Student: What surface of the target does this minibinder cover?

Tutor: It covers a patch of strands and neighboring loops on a TfoX/Sxy family protein from Actinomadura. All structures and binding outcomes here are predicted, not measured.

Student: Here is the target: MPGNPTAQELFDELAAEQLTRPDVTVGKMLQSDSLQLNGKSFAFVSKERLFLKVPAARVDELVGKGEGENCVLGGRRMREWVVVPATGTPEDRTRWRALLAESAAFIAALTDPTRKAH

And the starting binder: PSIREEIIEIYRDLQRIIRRAKRGEITREEFRRELERLYRRFYRLLERGPDDDSLVILYALLQRAEFKYVNN

Folding the sequences together gives this model.
């Protein structure tokens, strides 16, 4: 098969894999899907870049290796968000699949202890 | 209003101007001005020091809208 998928096409494919989990859902924002787990958004694509919520130490690790960029809003760094540009190579699929699974697991752990709100 | 309520209001207003732009009801310059107002509300919200993850999504949506309807 010729060519690699666009970032959005790759995300849509990998999101479909995540949606087989009963606790994962989709939210729509400006024609882009946003994956949610227990109502909390954890992954989406914007402008050929994957945005993921992961532990802060993992963000630092990815950025330090040159595999991701910090998520910065008006000068404020979001410590548990990493931005991963598509490289346009087949390695994107393996890398993004693993990162999506990491993000989903992180959010599952965060939302499971929501019992501490009782 | 709460942080979450303001995020939702900015998001709702963004969707409204996008729909108007898709329908040809406002010009590129009018969209740019409306988007600038939304950015100002967003930055004022950030000054309150919130920790709501929806801020990431909202900012990305503002930037995407700018790319699509102002700069393209």
């Amino acid at each position: 098969m010729p060519g690699n998928p666009t970032a959005q096409e790759l995300f849509d494919e990998l999101a479909a894999e995540q949606l087989t989990r009963p606790d994962v859902t989709v939210g729509k924002m400006l024609q882009s899907d946003s994956l949610q787990l227990n109502g909390k958004s954890f992954a989406f694509v914007s402008k050929e870049r994957l945005f993921l919520k992961v532990p802060a130490a993992r963000v630092d690790e990815l950025v330090g290796k040159g595999e991701g960029e910090n998520c910065v809003l008006g000068g404020r760094r979001m410590r548990e968000w990493v931005v991963v540009p598509a490289t346009g190579t087949p390695e994107d699929r393996t890398r993004w699949r693993a990162l999506l699974a990491e993000s989903a697991a992180f959010i599952a752990a965060l939302t499971d202890p929501t019992r501490k709100a009782h | 209003p709460s942080i979450r309520e303001e995020i939702i209001e900015i998001y709702r207003d963004l969707q409204r101007i996008i729909r108007r732009a898709k329908r040809g009801e406002i010009t590129r310059e009018e969209f740019r001005r409306e988007l600038e107002r939304l950015y100002r509300r967003f930055y004022r919200l950030l000054e309150r020091g919130p920790d709501d993850d929806s801020l990431v999504i909202l900012y990305a949506l503002l930037q995407r809208a700018e790319f699509k309807y102002v700069n393209n």

How do they meet?

Tutor: The binder's third helix lies across the strands, with Val56, Ile57 and Ala60 against target Phe44, and Asp53 paired with target Lys40 and Lys53. Its second helix touches the loop carrying target Leu73 and Gly74. Each design substitutes binder residues in the best design so far, called the reference.

Student: What comes of tyrosine 11 to phenylalanine with isoleucine 57 to phenylalanine?

Tutor: This is a better predicted binder and becomes the reference. Phe57 keeps isoleucine's contacts with target Met29 and Phe44 and also reaches Ser34, Ser41 and Trp81. Phe11 meets target Leu30 and Gln31, where tyrosine had no steady contact. Both rings plausibly cover more nonpolar surface, though their contributions can't be separated.

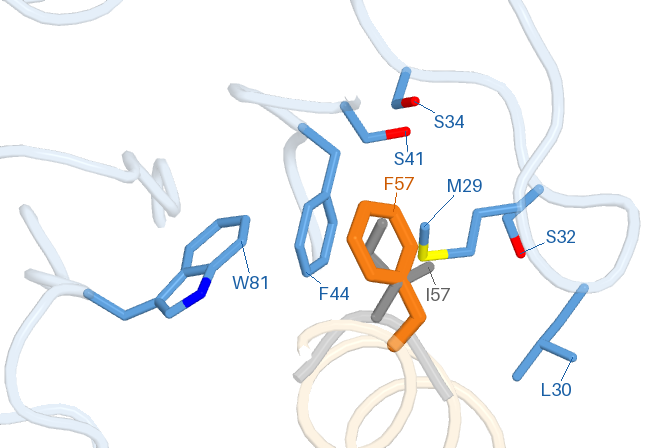
Isoleucine 57 to phenylalanine near target Met29, Phe44 and Trp81, with the old side chain gray, the new one orange and target residues blue. The close-ups each come from a single predicted structure, whose polar contacts are dashed; the discussion ignores those that don't recur across predictions.

Student: And phenylalanine 42 to tyrosine, alanine 60 to phenylalanine and leucine 61 to phenylalanine?

Tutor: The design underperforms badly in silico, with no reliable placement on the target. The original residues touched target Leu73, Phe44 and Leu30, respectively. A ring may not fit where little Ala60 sat, but any of these could be responsible.

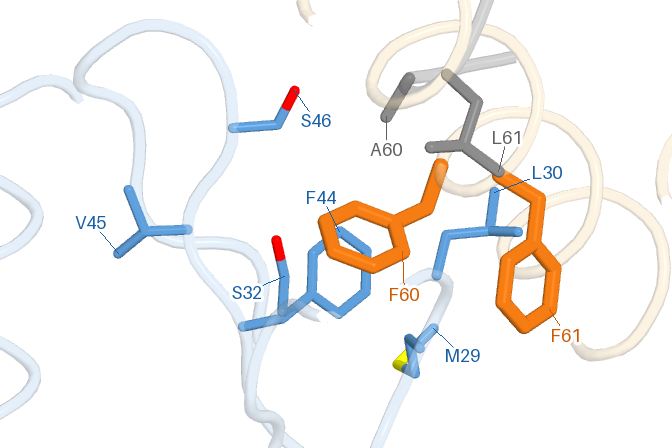
Alanine 60 and leucine 61, each to phenylalanine, near target Leu30 and Phe44.

Student: What about isoleucine 7 to phenylalanine and tyrosine 43 to proline?

Tutor: They are predicted to weaken binding. Ile7 touched target Leu30 and Tyr43 touched Gly74, but neither replacement makes steady contact. The binder shifts, and its Phe11 leaves the target. Proline lacks a backbone hydrogen-bond donor, so it may disturb the second helix.

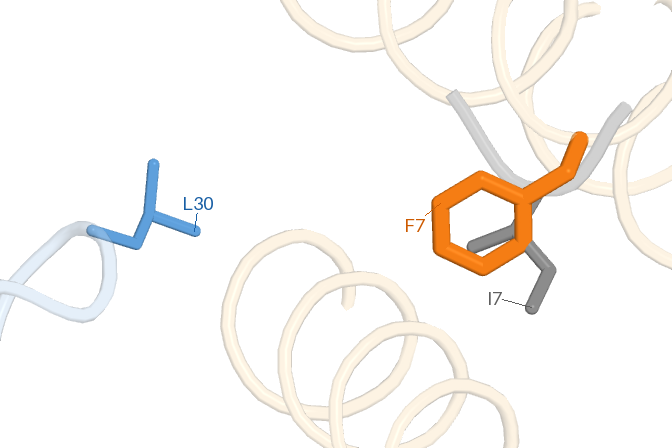
Isoleucine 7 to phenylalanine near target Leu30.

Student: How do serine 54 to aspartate and phenylalanine 57 to tyrosine fare?

Tutor: They give a poorer predicted binder. Ser54 only grazed target Met29 and Leu30, whereas Asp54 meets Lys40 and hydrogen-bonds to the Ser41 backbone. Tyr57 bonds to the target's Ser32 backbone but gives up Met29 and Trp81. The binder shifts and its first helix loses earlier contacts, so the new bonds may not repay the lost packing.

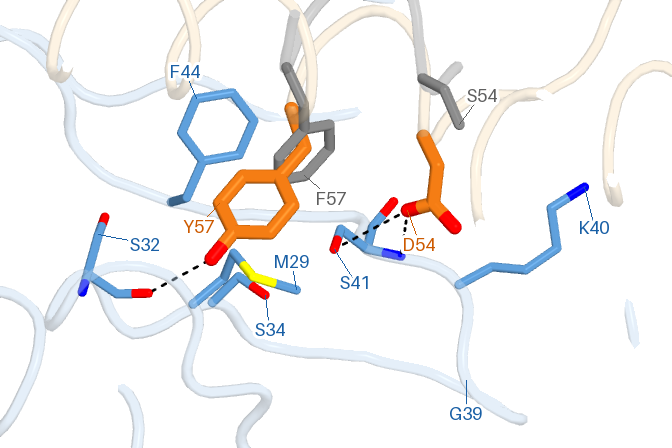
Serine 54 to aspartate and phenylalanine 57 to tyrosine near target Ser32, Lys40 and Ser41.

Student: What does aspartate 53 to leucine do alone?

Tutor: It is computed to be strongly unfavorable, leaving no trustworthy complex. In the reference, Asp53 forms a salt bridge with target Lys53 and a hydrogen bond with Trp81. Leucine is similar in size but can form neither, which suggests these polar links anchor the binder.

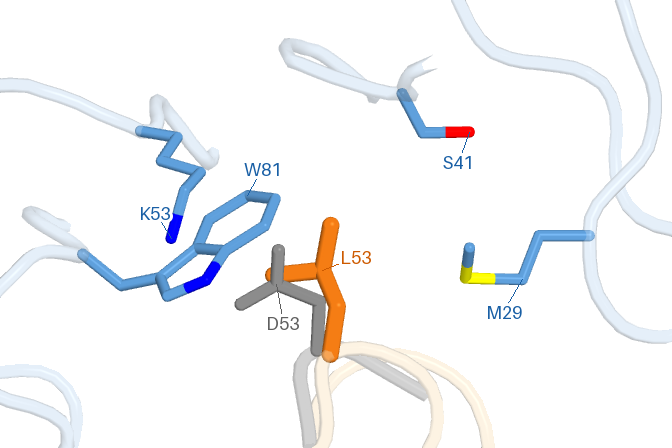
Aspartate 53 to leucine, laid onto the reference's pose, near target Lys53 and Trp81.

Student: And serine 54 to methionine?

Tutor: That is predicted to strengthen binding, and it joins the reference. Met54 rests against target Met29 and Leu30, which serine hardly reached. A longer, flexible, nonpolar side chain probably fills the gap beside these greasy residues.

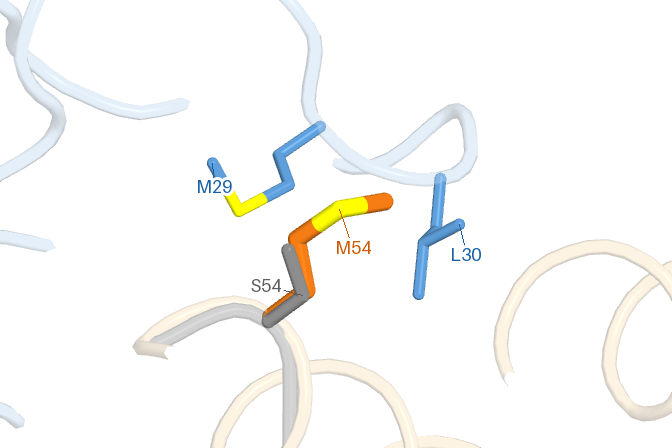
Serine 54 to methionine near target Met29 and Leu30.

Student: Suppose we combine leucine 46 to phenylalanine, aspartate 53 to leucine, methionine 54 to tryptophan and tyrosine 59 to tryptophan?

Tutor: The result is a far poorer predicted binder, with no dependable docking. Previously, Leu46 and Tyr59 touched target Leu73, and Met54 covered Met29 and Leu30. Replacing Asp53 with leucine was already enough to unsettle the complex, so we learn little about the larger rings.

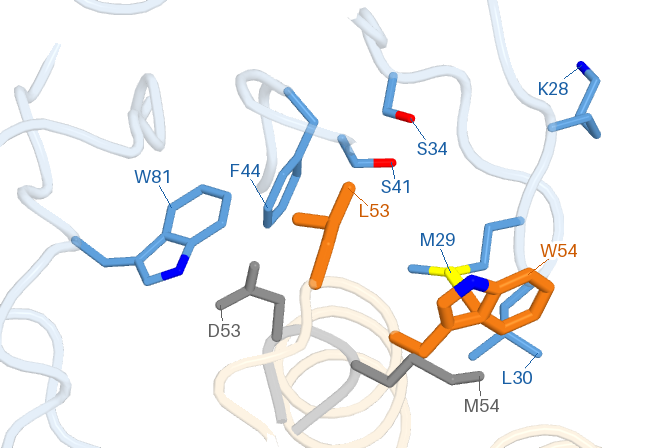
Aspartate 53 to leucine and methionine 54 to tryptophan near target Met29, Leu30 and Trp81.

Student: What happens with just tyrosine 43 to methionine?

Tutor: It underperforms by a wide margin in silico. Methionine still touches target Gly74, but binder Phe42 loses target Leu73, Leu46 loses its packing on Arg76, and Leu58 loses Leu30. In this setting, the ring may help seat the surrounding residues.

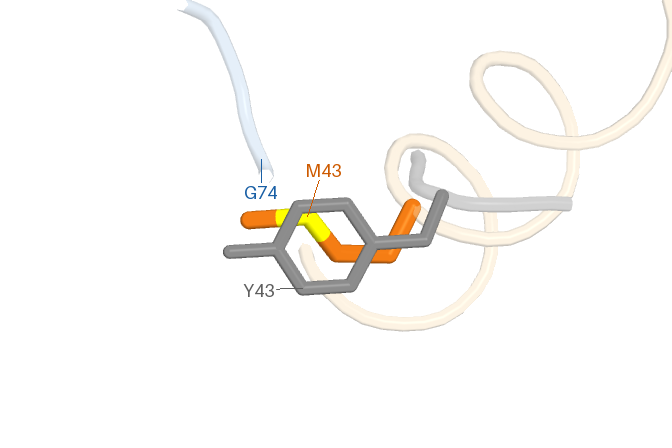
Tyrosine 43 to methionine near target Gly74.

Student: How about phenylalanine 11 to tyrosine, glutamine 15 to valine, phenylalanine 57 to isoleucine and leucine 61 to asparagine?

Tutor: Together they are predicted to weaken binding greatly. Tyr11 loses target Gln31, Ile57 loses Ser34 and Trp81, and Met54 comes off Met29 and Leu30. Val15 gains target Leu30 and Asn61 adds Met29, apparently without compensating. This fits the earlier gain from the phenylalanines, though it isolates neither.

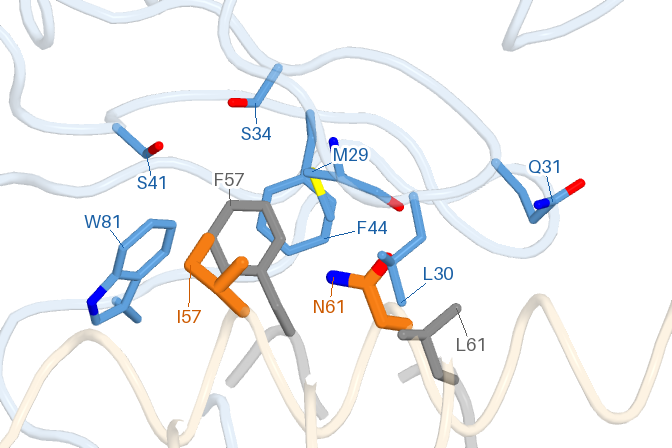
Phenylalanine 57 to isoleucine and leucine 61 to asparagine near target Met29, Leu30 and Phe44.

Student: And tyrosine 43 to methionine with tyrosine 59 to histidine?

Tutor: The pair is computed to be unfavorable. The replacements keep their respective target partners, Gly74 and Leu73, but binder Phe42 again loses Leu73, and Met54 loses Leu30. The setback is smaller than with Met43 alone, so histidine need not be the problem.

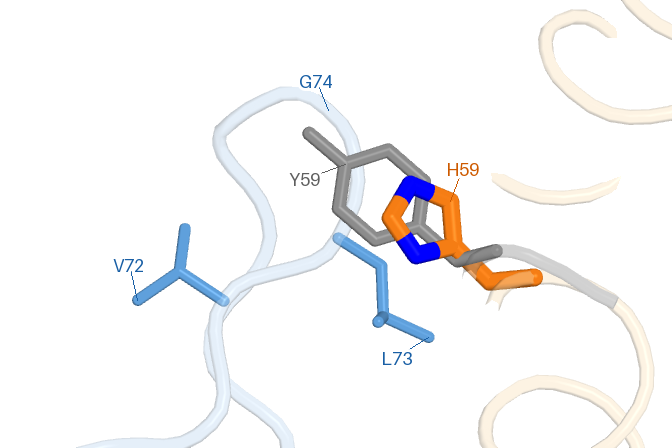
Tyrosine 59 to histidine near target Val72, Leu73 and Gly74.

Student: What of isoleucine 8 to lysine, tyrosine 43 to methionine, leucine 61 to lysine and glutamine 63 to glutamate?

Tutor: This design outperforms the reference in silico and replaces it. Lys61 trades leucine's packing on target Leu30 for hydrogen bonds to the Leu30 backbone and Ser32. Gln63 only brushed target Lys47, whereas Glu63 forms salt bridges with Lys47 and Arg49. Lys8 just grazes target Leu30, and Met43 stays on Gly74. Since Met43 was unfavorable alone, the new polar links may carry the gain.

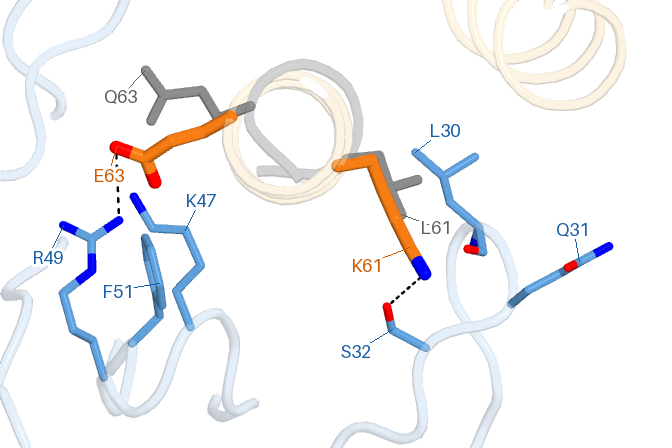
Leucine 61 to lysine and glutamine 63 to glutamate near target Ser32, Lys47 and Arg49.

Student: Then lysine 8 to serine, lysine 61 to glutamine and glutamate 63 to aspartate?

Tutor: These make a much poorer predicted binder. Ser8 has no steady contact. The shorter Asp63 keeps target Lys47 but misses Arg49, and binder Ile7 and Phe11 lose Leu30 and Gln31, respectively. Gln61 bonds to target Gln31 and Ser32 and packs along that loop, so a well-connected residue doesn't guarantee a better design.

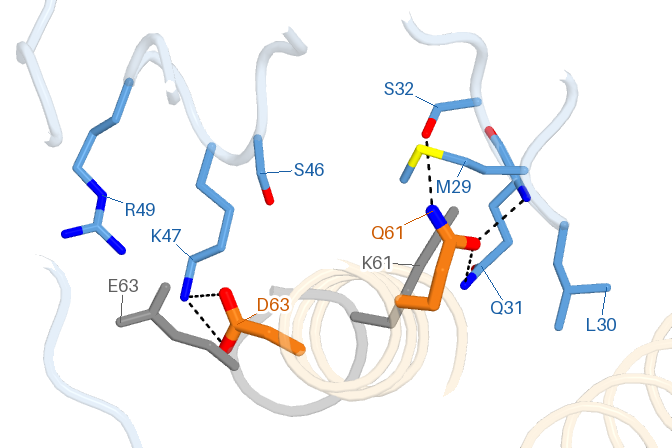
Lysine 61 to glutamine and glutamate 63 to aspartate near target Gln31, Ser32 and Lys47.

Student: Where do lysine 8 to asparagine, proline 50 to methionine and phenylalanine 57 to leucine lead?

Tutor: To a large drop in predicted binding. Leu57 keeps target Met29, Leu30 and Phe44 but loses Ser34, Ser41 and Trp81. Met50 loses proline's light touch on target Arg76, while Asn8 still skims Leu30. Binder Asp53 also loses its bridge to target Lys40. The smaller side chain at 57 may underfill its site, though the loop substitution could matter too.

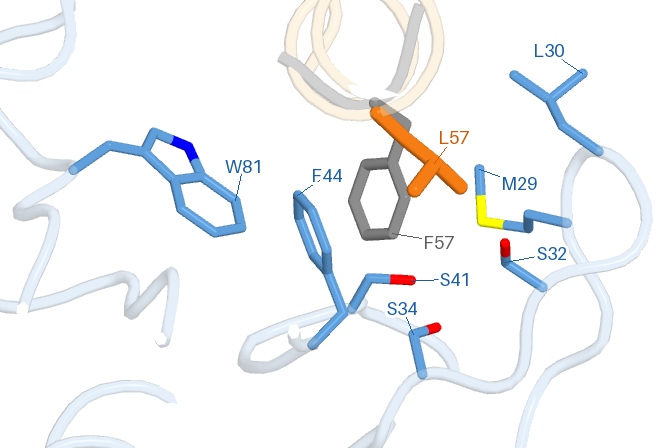
Phenylalanine 57 to leucine near target Met29, Ser34, Phe44 and Trp81.

Student: What about aspartate 51 to glutamate, alanine 60 to arginine and lysine 61 to histidine?

Tutor: The combination is computed to be highly unfavorable. Glu51 exchanges a salt bridge with target Arg76 for contacts with Met78 and Arg79. His61 preserves lysine's hydrogen bonds. Arg60 stays on target Phe44 and bonds to the Val45 backbone, but binder Val56 loses Phe51 and Phe57 loses Leu30. Bulk at 60 may push the helix out of place.

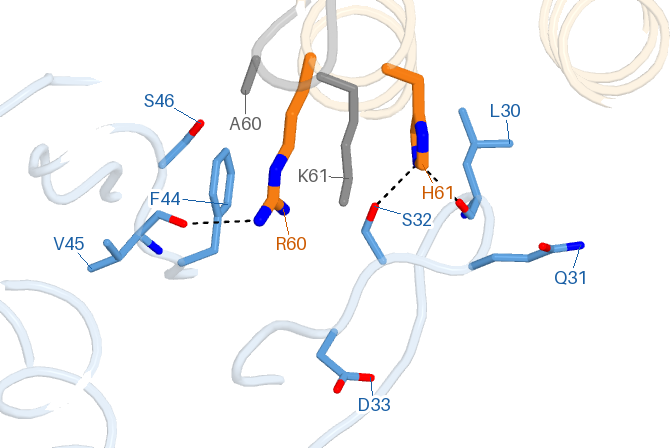
Alanine 60 to arginine and lysine 61 to histidine near target Ser32, Phe44 and Val45.

Student: And tyrosine 59 to histidine, arginine 64 to alanine and glutamate 66 to lysine?

Tutor: This is a better predicted binder, and it becomes the reference. His59 stays on target Leu73, Ala64 stays on Lys47, and Lys66, like the glutamate, has no steady partner. Phe57 gains target Ser32, while Glu63 loses its bridge to Arg49. Removing arginine beside target Lys47 may ease charge repulsion, but the contacts don't clearly explain the gain.

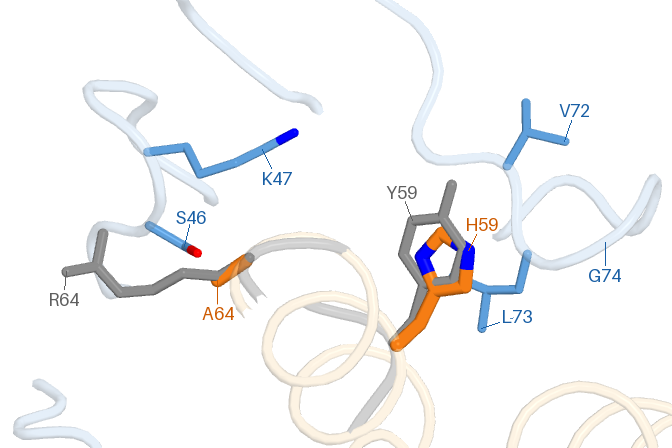
Tyrosine 59 to histidine and arginine 64 to alanine near target Lys47 and Leu73.

Student: What does arginine 32 to lysine do?

Tutor: Predicted binding is essentially unchanged, so the reference stays. Neither side chain steadily touches the target, and the positive charge is conserved.

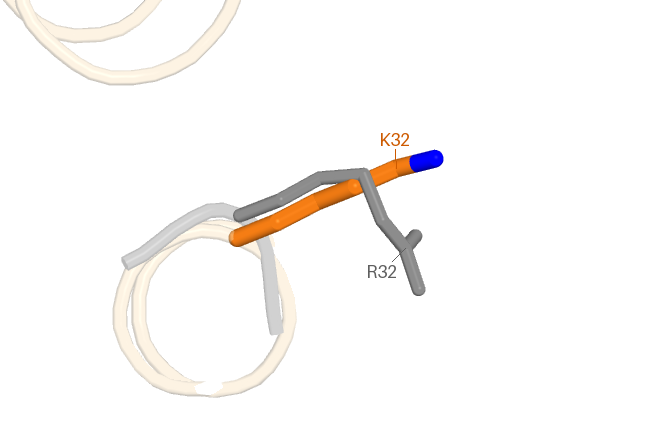
Arginine 32 to lysine, with no target residue close enough to draw.

Student: Which design comes out best overall?

Tutor: The one that introduced His59, Ala64 and Lys66 together. It also carries Lys8, Phe11, Met43, Met54, Phe57, Lys61 and Glu63, and is a far better predicted binder than the start, with a confidently modelled interface.

Its sequence is: PSIREEIKEIFRDLQRIIRRAKRGEITREEFRRELERLYRRFMRLLERGPDDDMLVFLHAKLEAAKFKYVNN

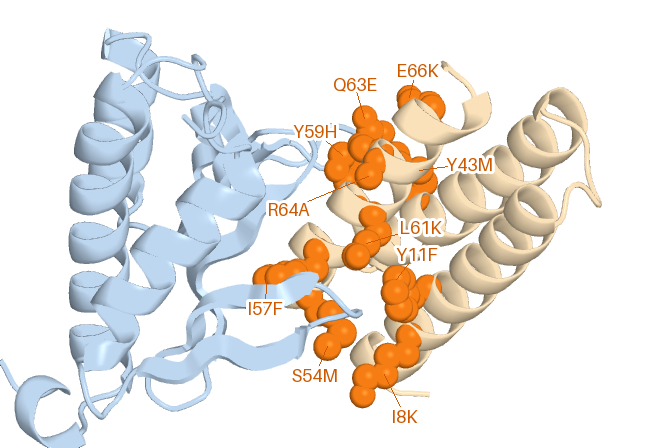
The whole final complex, with the target pale blue, the binder pale orange and side chains that differ from the start as orange spheres.

Student: So what does this target want from a binder?

Tutor: The predictions favor a nonpolar face on the third helix, bordered by polar links. Val56 and Phe57 cover target Phe44 and Trp81, with small Ala60 alongside. Met54 covers target Met29 and Leu30, and Ile7 and Phe11 also meet Leu30. Binder Phe42, Leu46 and His59 hold target Leu73. At the borders, they favor Asp53 toward target Lys53 and Trp81, Lys61 toward Ser32, and Glu63 near Lys47.

The clearest evidence is for keeping aspartate at 53 and using methionine over serine at 54. Methionine at 43 is unfavorable alone, despite being carried forward. The predictions also discourage bulk at 60, proline at 43, and tyrosine or smaller side chains at 57, though those lessons rest on combined substitutions.